# Reshaping a minibinder against an SMP domain-containing protein

An arginine marked one end of the binding site on the target, an SMP domain-containing protein from Pentapetalae, offering both a positive side chain and an accessible backbone. From there the site ran across small and hydrophobic residues to a lysine at the other end. Every structure and outcome described here was computed, and none was measured.

The target, possibly a single domain of the protein: MSQEQPQRPQANQFPEATENHASDPGLVLDKNAITIGEALETSALTRAGDKPLDQSDAAAIQAAEMRATGKNQTEPGGLGAMAQSAATRNTRTMPLQKTTLADVVSGAREKLGADKAVTREDAERVIGAELRNKDDMKTTPGGVAGSMAAAATLNQKTKSG

The starting minibinder, 78 residues long: SRELLRMMREVFARARGMSEEEIEEAMEDIIEKLVALGMSRSSAILKLVVFIEEEGLSQELLEKAEKIREDHIAEVNQ

Modelled complex:
């Protein structure tokens, strides 16, 4: 529980952090756009979601949270911290007692401190985070990166002319 | 839920024998069930797309699901 800088509220961030939104101007006011929270919740309903949460899942969720909040670190007690804690505990937990990906990302919309439409850049950051923790260098079908990528593609198709 | 995933697997196991119109109708039925469970329509279609990718189903099925979303958004914006 070591915190050098215990920051709870994301609302006190500099305007530049909120302006780190991807330059995808069609997604800001589009109520049909799929959000990061919605993409994370989609992984709760997949076969990948039923599997024990591992370090690659935690890294992906952490990246997604940072994209959603516009911050360069996870929130204490937030979704990313919960995912990291679960991944660590799972290494020493009996298989039937392990926390699943679904357990953590269910209700992600309410667990995130902020949310936004998924952009291509968001998905790429989450894919990279997942891959850095995978020996086979492949994202998990139905997992966090895959759900983010699908959401980004759907959001782009809505705005492609 | 596990029942929803089982239903989706059963529908798409039969997809090879279905016409394009039958597939589209089946996808709409799945979407309606997901919406009835509290998903937005966009989230339901995302779930369908992710399921298609997770099961390794055809690109044609994926494109059809994406088209359903595009058509709905165009219809709502009329």
């Amino acid at each position: 529980m070591s915190q050098e800088q215990p920051q709870r509220p994301q609302a006190n961030q500099f305007p530049e952090a909120t302006e780190n939104h991807a330059s995808d101007p069609g997604l800001v006011l589009d109520k049909n756009a799929i959000t990061i929270g919605e993409a994370l919740e989609t992984s709760a309903l997949t076969r990948a979601g039923d599997k024990p949460l591992d370090q690659s899942d935690a890294a992906a969720i952490q990246a997604a949270e940072m994209r959603a909040t516009g911050k360069n670190q996870t929130e204490p007690g937030g979704l990313g911290a919960m995912a990291q804690s679960a991944a660590t505990r799972n290494t020493r937990t009996m298989p039937l007692q392990k926390t699943t990906l679904a357990d953590v990302v269910s209700g992600a919309r309410e667990k995130l401190g902020a949310d936004k439409a998924v952009t291509r850049e968001d998905a790429e950051r989450v894919i990279g985070a997942e891959l850095r923790n995978k020996d086979d260098m492949k994202t998990t079908p139905g997992g966090v990166a895959g759900s983010m990528a699908a959401a980004a593609t759907l959001n782009q198709k809505t705005k492609s002319g | 839920s596990r029942e929803l995933l089982r239903m989706m697997r059963e529908v798409f196991a039969r997809a090879r024998g279905m016409s394009e119109e039958e597939i589209e109708e089946a996808m709409e039925d799945i979407i309606e069930k997901l919406v009835a469970l509290g998903m937005s329509r966009s989230s339901a279609i995302l779930k369908l797309v992710v399921f298609i990718e997770e099961e390794g189903l055809s690109q044609e099925l994926l494109e059809k699901a994406e088209k359903i979303r595009e058509d709905h958004i165009a219809e709502v914006n009329q």

In the starting model, binder helix 3 set Leu46 and Val50 against the middle of the site, and Glu54 and Glu55 against the target's arginine, Arg47. Helix 1 lay beside target Leu45, Thr46 and Asp50, while helix 4 covered target Leu154, Lys157 and Thr158. This design was the first running best. Each variant added its swaps to the running best of the moment.

## 1. E54N/E55Q

E54N/E55Q was predicted to bind far worse than the start. On binder helix 3, Glu54 had hydrogen bonded to the backbone of target Arg47 and Ala48, and Glu55 had formed a salt bridge with that arginine. The variant could not be placed reliably on the target. Losing negative charge beside the arginine was a plausible cause, though neither swap was isolated.

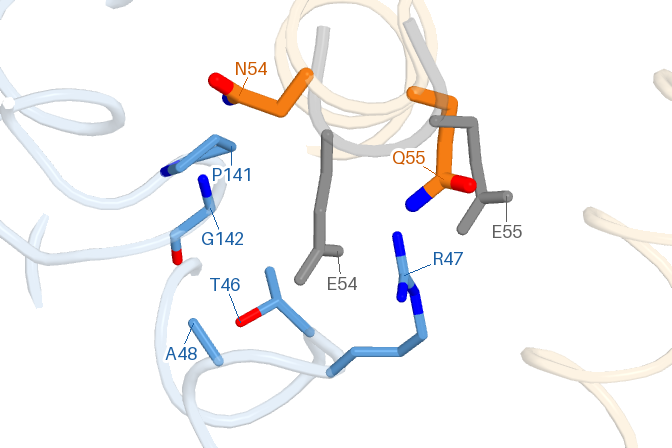
E54N/E55Q laid onto the earlier pose near target Arg47 and Ala48, with old side chains gray, new ones orange and target residues blue. Dashes in these pictures mark polar contacts in a single prediction; only those that persist from model to model count as bonds in the text.

## 2. E66Y/E70D

E66Y/E70D left predicted binding about the same and was not kept. On binder helix 4, Tyr66 gave up the glutamate's salt bridge with target Lys157 and lay against target Thr153 and Leu154. The shorter binder Asp70 also lost touch with the lysine, suggesting that contacts there were replaceable.

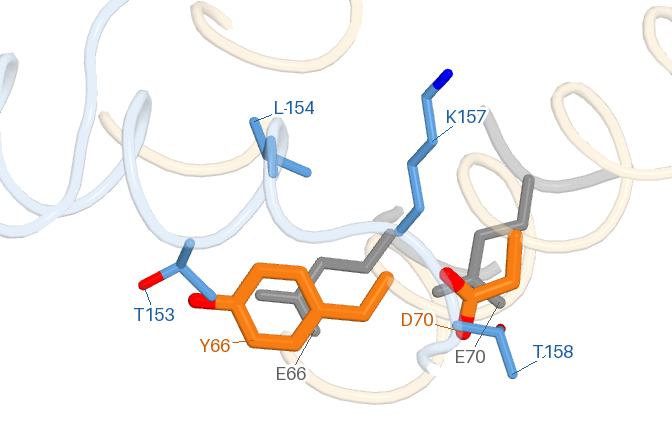
E66Y/E70D beside target Thr153, Leu154, Lys157 and Thr158.

## 3. S1V/R69N

The predicted effect of S1V/R69N was negative. Arg69, on binder helix 4, had hydrogen bonded to target Thr158 and the backbone of target Asn32 and Leu154; asparagine kept only the packing against that leucine. Binder Val1 gained contact with target Leu45, so the shorter reach at position 69 seemed the likelier cause.

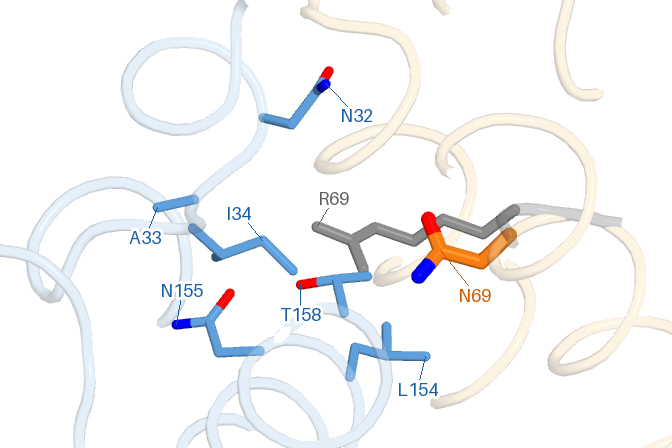
R69N among target Asn32, Leu154 and Thr158.

## 4. L46I/E55D

L46I/E55D underperformed badly in silico, yielding no dependable model of the complex. Binder Leu46 had nestled among target Ile34, Ala39, Thr42, Ala150, Ala151 and Leu154. Isoleucine kept its hydrophobicity but changed its shape, while aspartate shortened the acid that had paired with target Arg47. Either helix 3 swap could have spoiled the fit.

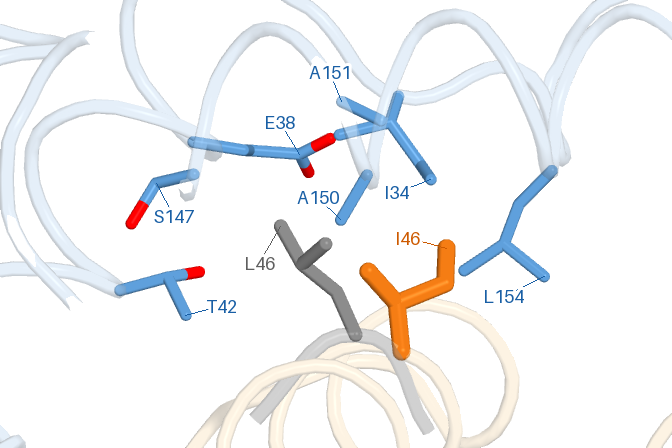
L46I among target Ile34, Thr42, Ala150, Ala151 and Leu154.

## 5. V50Q/R69F

V50Q/R69F was predicted to impair binding greatly. On binder helix 3, Gln50 hydrogen bonded to target Thr42 and Ser147, where valine had simply packed, but binder Glu54 lost bonds to the backbone of target Arg47 and Ala48. Binder Phe69 exchanged the arginine's hydrogen bonds for packing against target Ile34, Leu154 and Thr158. This pair alone could not show which trade was costly.

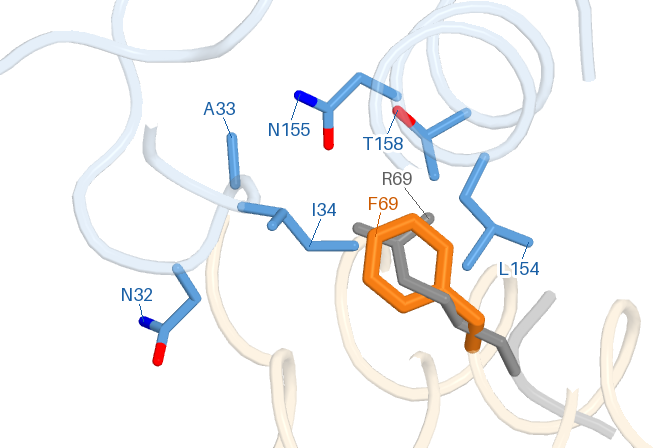
R69F beside target Ile34, Leu154 and Thr158.

## 6. E54M/I73V

E54M/I73V had a strongly negative predicted effect. Binder Met54 still rested against target Thr46, Arg47 and Pro141 but made none of the glutamate's hydrogen bonds, and binder Lys47 lost its bond to the backbone of target Leu45. On helix 4, Val73 retained the isoleucine's contacts with target Asn32 and Thr158. The losses pointed toward position 54 without proving it responsible.

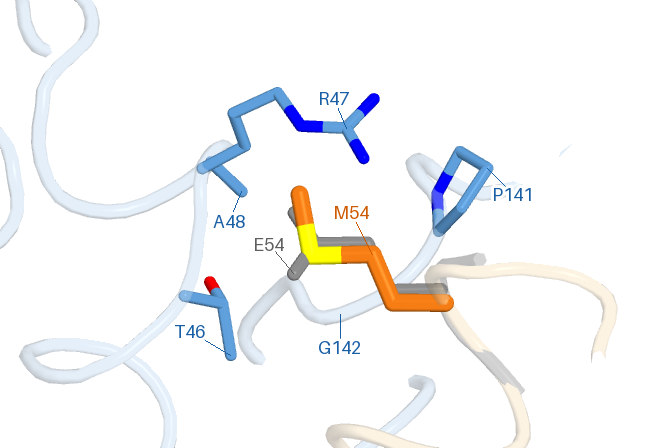
E54M near target Thr46, Arg47, Ala48 and Pro141.

## 7. L46I/I73L

With L46I/I73L, the binder was predicted to bind far worse. The swaps altered its central leucine and the isoleucine that had touched target Asn32 and Thr158, and no trustworthy bound arrangement emerged. L46I had now appeared in two large losses with different partners, which cast suspicion on it despite its mild chemistry.

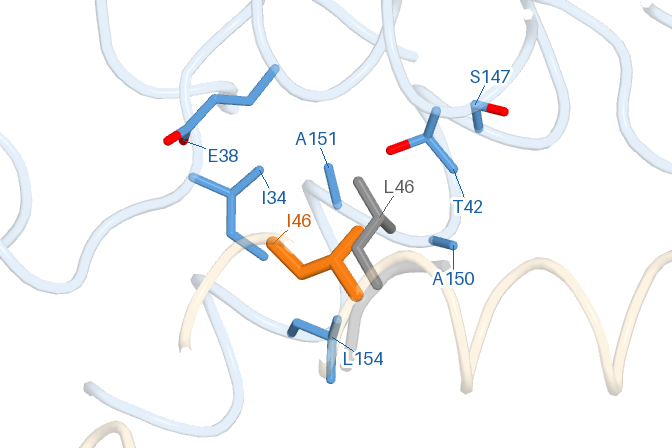
L46I laid onto the earlier pose, among target Ile34, Thr42, Ala150 and Leu154.

## 8. L5R/E53Q

L5R/E53Q outperformed the start in silico and became the running best. On binder helix 1, Leu5 had only packed against target Leu45 and Thr46. Arginine hydrogen bonded to the backbone of both, lay along target Thr46 and Arg47, and formed a salt bridge with target Asp50. Binder position 53 merely grazed target Gly146 and Ala150 before and after, so the long, positive hydrogen bond donor was the more probable source of the gain.

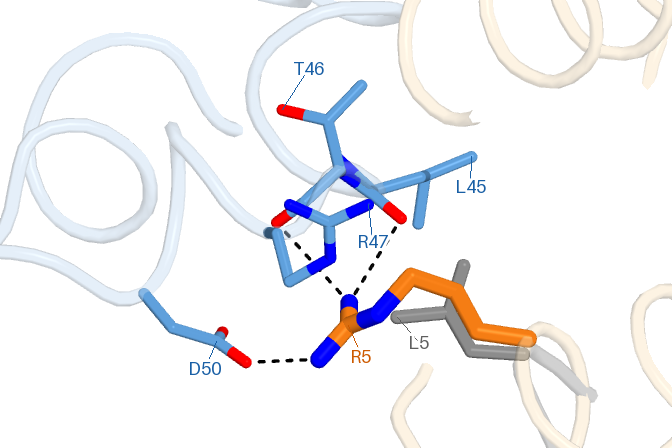
L5R beside target Leu45, Thr46, Arg47 and Asp50.

## 9. V50M/E66D

V50M/E66D severely underperformed the new running best in silico, and its placement was uncertain. Binder Val50 had fitted against target Thr42 and Ser147, where a longer methionine may have lacked room. Shortening binder Glu66 could have broken the salt bridge with target Lys157, but variant 2 had lost that bridge without evident cost.

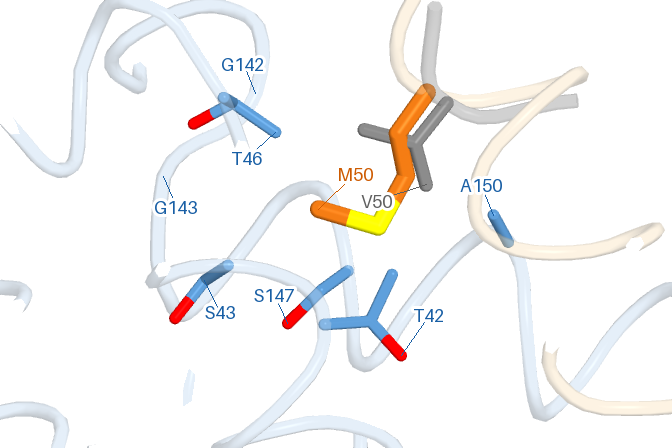
V50M near target Thr42, Gly142 and Ser147.

## 10. V49M/V50Y

The predicted effect of V49M/V50Y was sharply negative. Both swaps enlarged valines on binder helix 3, the first facing target Leu154 and the second target Thr42 and Ser147. No reliable complex remained to inspect, but crowding was consistent with all three larger residues tried at position 50.

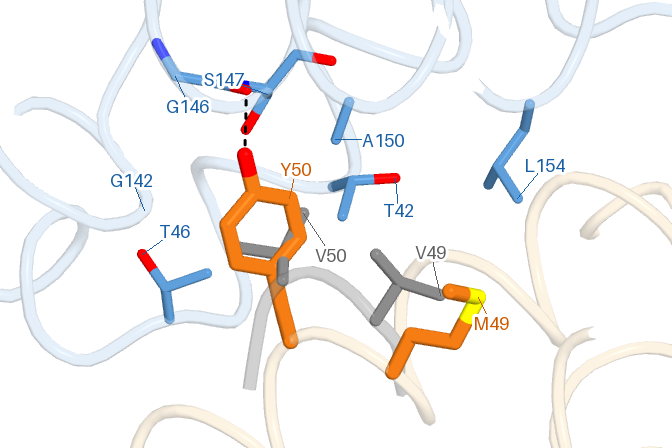
V49M/V50Y near target Thr42, Ser147, Ala150 and Leu154.

## 11. K47Q/R69F

K47Q/R69F was predicted to improve binding, and both swaps joined L5R/E53Q in the running best. On binder helix 3, Gln47 kept the lysine's packing but hydrogen bonded to the backbone of target Thr42 instead of Leu45. Binder Phe69 again traded hydrogen bonds for contact with target Ile34, Leu154 and Thr158, a largely nonpolar patch suited to a ring, and binder Val76 reached target Asn32.

Neither swap could take sole credit. However, R69F was evidently compatible with a gain, which implicated V50Q in variant 5.

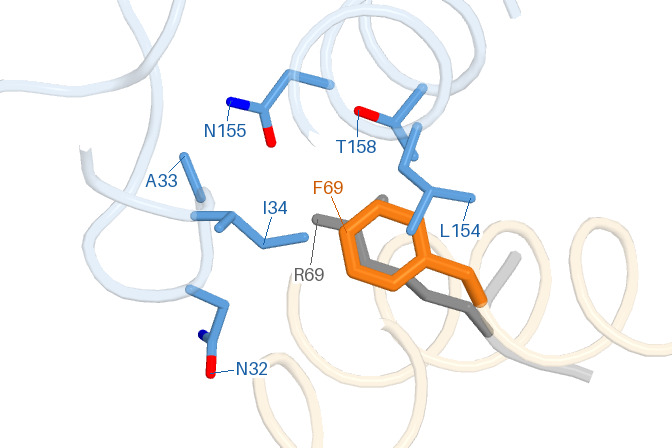
R69F among target Asn32, Ile34, Leu154 and Thr158.

## 12. S42A/F69Y

S42A/F69Y roughly matched the running best in silico and was set aside. Binder Tyr69 preserved the ring's packing and added a hydrogen bond to target Asn155. On binder helix 3, Ala42 lost the serine's bond to the backbone of target Asn32, and the Glu54 backbone lost one to target Arg47. These changes may have cancelled, or each may have mattered little.

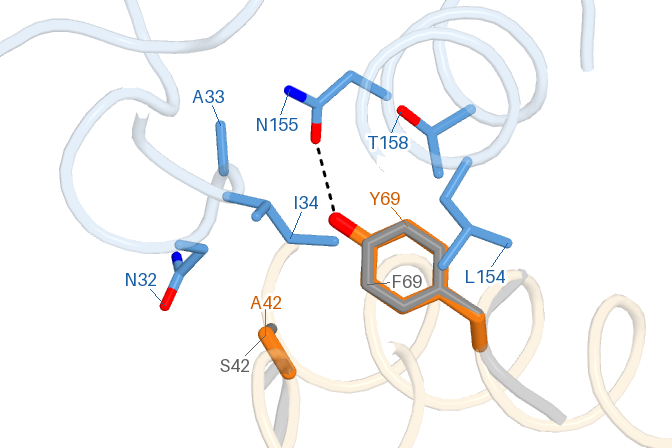
S42A/F69Y near target Asn32, Ile34, Leu154 and Asn155.

## 13. S43N/L46T

The predicted effect of S43N/L46T was neutral, and the running best stood. Binder Asn43 touched target Glu38 without the serine's hydrogen bond, binder Thr46 kept only target Leu154 from the leucine's pocket, and binder Glu70 gained a salt bridge with target Lys157. The contacts did not explain why threonine was tolerated where both isoleucine variants fared poorly. Branching near the backbone could not account for it, since both residues share that feature.

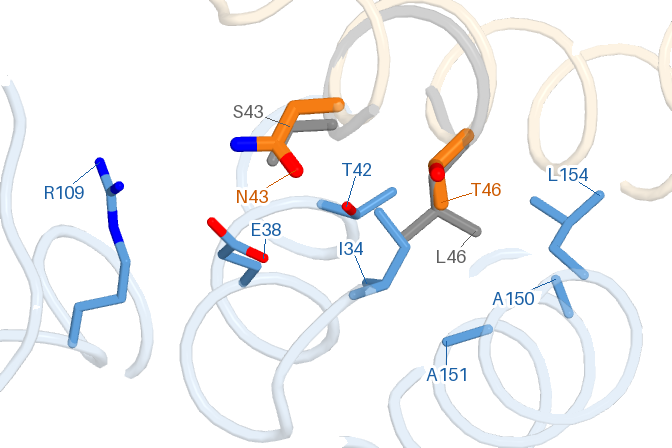
S43N/L46T near target Glu38, Thr42 and Leu154.

## 14. R2H/V76M

R2H/V76M made no appreciable difference to predicted binding and was not carried forward. On binder helix 1, His2 lost the arginine's salt bridge with target Asp50, while Met76 on helix 4 met target Asn32 as valine had. Binder Arg5 still paired with the aspartate, perhaps making a second bridge redundant.

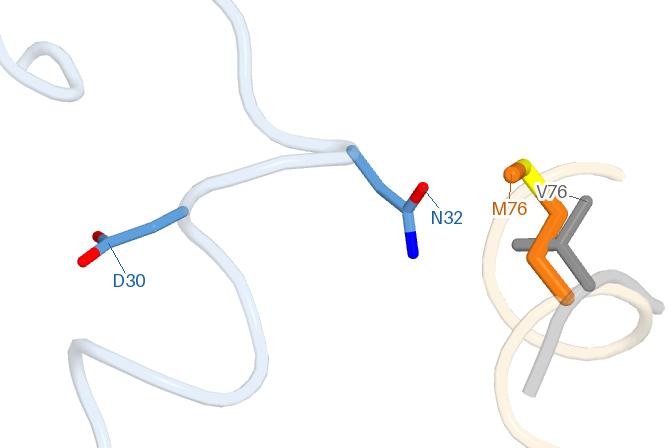
V76M beside target Asp30 and Asn32.

## 15. E66Q/V76A

E66Q/V76A was predicted to bind about as well as the running best, which stayed in place. Binder Gln66 remained against target Leu154 and Lys157 without the salt bridge, and the small binder Ala76 scarcely reached target Asn32. Both lost interactions appeared dispensable.

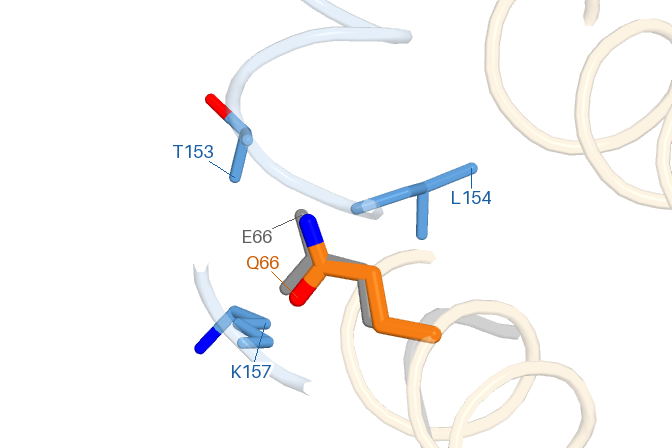
E66Q beside target Thr153, Leu154 and Lys157.

## 16. E66V/E70W

Predicted binding held level with E66V/E70W, so neither swap was adopted. Binder Val66 touched only target Leu154, while binder Trp70 stayed against target Lys157 and hydrogen bonded to that leucine's backbone. The backbone of binder Glu54 lost its bond to target Arg47. This edge of helix 4 seemed to accept very different sizes and polarities.

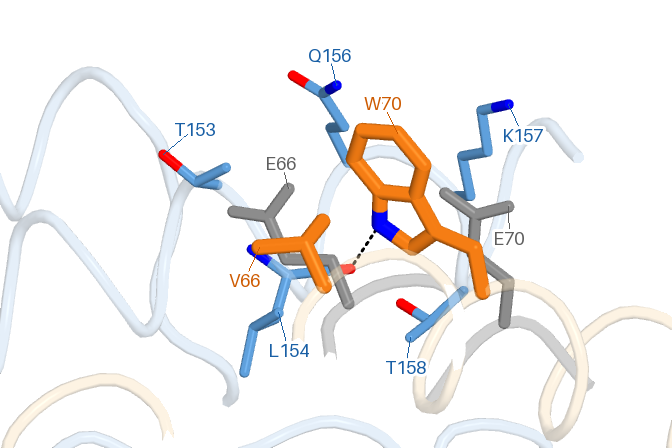
E66V/E70W near target Leu154, Lys157 and Thr158.

## 17. E54V/E66Q

E54V/E66Q performed about the same in silico, leaving the running best unchanged. Binder Val54 touched only target Pro141, shedding the glutamate's hydrogen bonds, and binder Gln66 again lacked the salt bridge. Binder Gln47 lost hold of target Thr42, while binder Ser40 gained a hydrogen bond to target Glu38. Glu54 thus appeared inessential here, so its lost bonds could not fully explain variant 6. Possibly binder Arg5, absent then, now secured the same stretch of target.

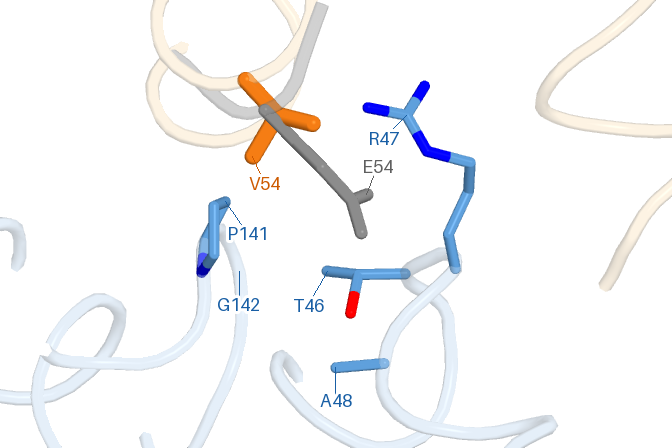
E54V near target Thr46, Arg47 and Pro141.

## 18. E55R/F69T

E55R/F69T was predicted to impair binding severely. Binder Arg55 brought a positive charge against target Arg47, replacing a salt bridge with likely repulsion. Binder Thr69 kept contact with target Thr158 but lost Ile34 and Leu154. On binder helix 1, Arg2 also lost its salt bridge and Arg5 its packing. Either swap, or both, could have driven the decline.

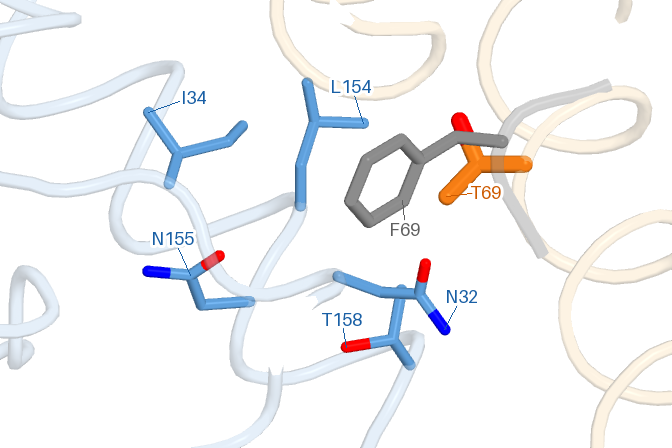
F69T among target Ile34, Leu154 and Thr158.

## 19. R2T/V76L

R2T/V76L had essentially no predicted effect and was not retained. Binder Thr2 only brushed target Asp50, where arginine had formed a salt bridge, and binder Leu76 maintained the contact with target Asn32. As in variant 14, both positions looked permissive.

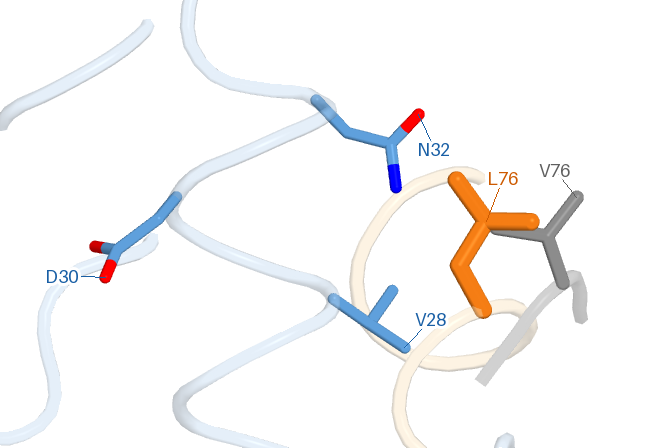
V76L beside target Val28, Asp30 and Asn32.

## The resulting design

The best design overall was variant 11, which carried L5R/K47Q/E53Q/R69F. It was predicted to bind far better than the start, and its interface was modelled with confidence.

Its sequence: SRELRRMMREVFARARGMSEEEIEEAMEDIIEKLVALGMSRSSAILQLVVFIQEEGLSQELLEKAEKIFEDHIAEVNQ

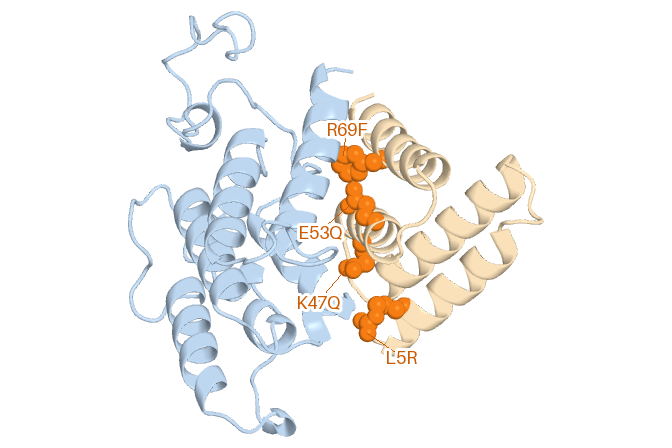
The whole final complex, with the target pale blue, the binder pale orange and the side chains changed by L5R/K47Q/E53Q/R69F as orange spheres.

## What this target wants from a binder

Because the swaps came in pairs, preferences at single positions remained inferences. At the centre, the predictions favored a compact valine at binder position 50, against target Thr42, and a leucine at position 46, in the pocket lined by target Ile34, Ala150 and Leu154. Every variant with glutamine, methionine or tyrosine at 50, or isoleucine at 46, was predicted to bind far worse, although threonine at 46 was tolerated.

Around target Arg47, the predictions favored complementary charges: glutamate at binder position 55 for the arginine itself, and arginine at position 5 for target Asp50 and the nearby backbone. Neutralizing, shortening or reversing the charge of binder Glu55 always accompanied a large predicted loss. Binder Glu54 was richly connected but gave mixed evidence, with valine tolerated in the improved design and asparagine and methionine present in large losses from the start. Glutamine at binder position 47, bonded to the backbone of target Thr42, accompanied a gain.

At the other end, the predictions favored a large side chain at binder position 69, ideally phenylalanine or tyrosine, over target Ile34, Leu154 and Thr158. Binder positions 2, 70 and 76, and in most variants 66, accepted varied chemistry without predicted benefit. The chief things to avoid were bulk at 50, isoleucine at 46, replacement of the glutamate at 55 and a short polar residue at 69.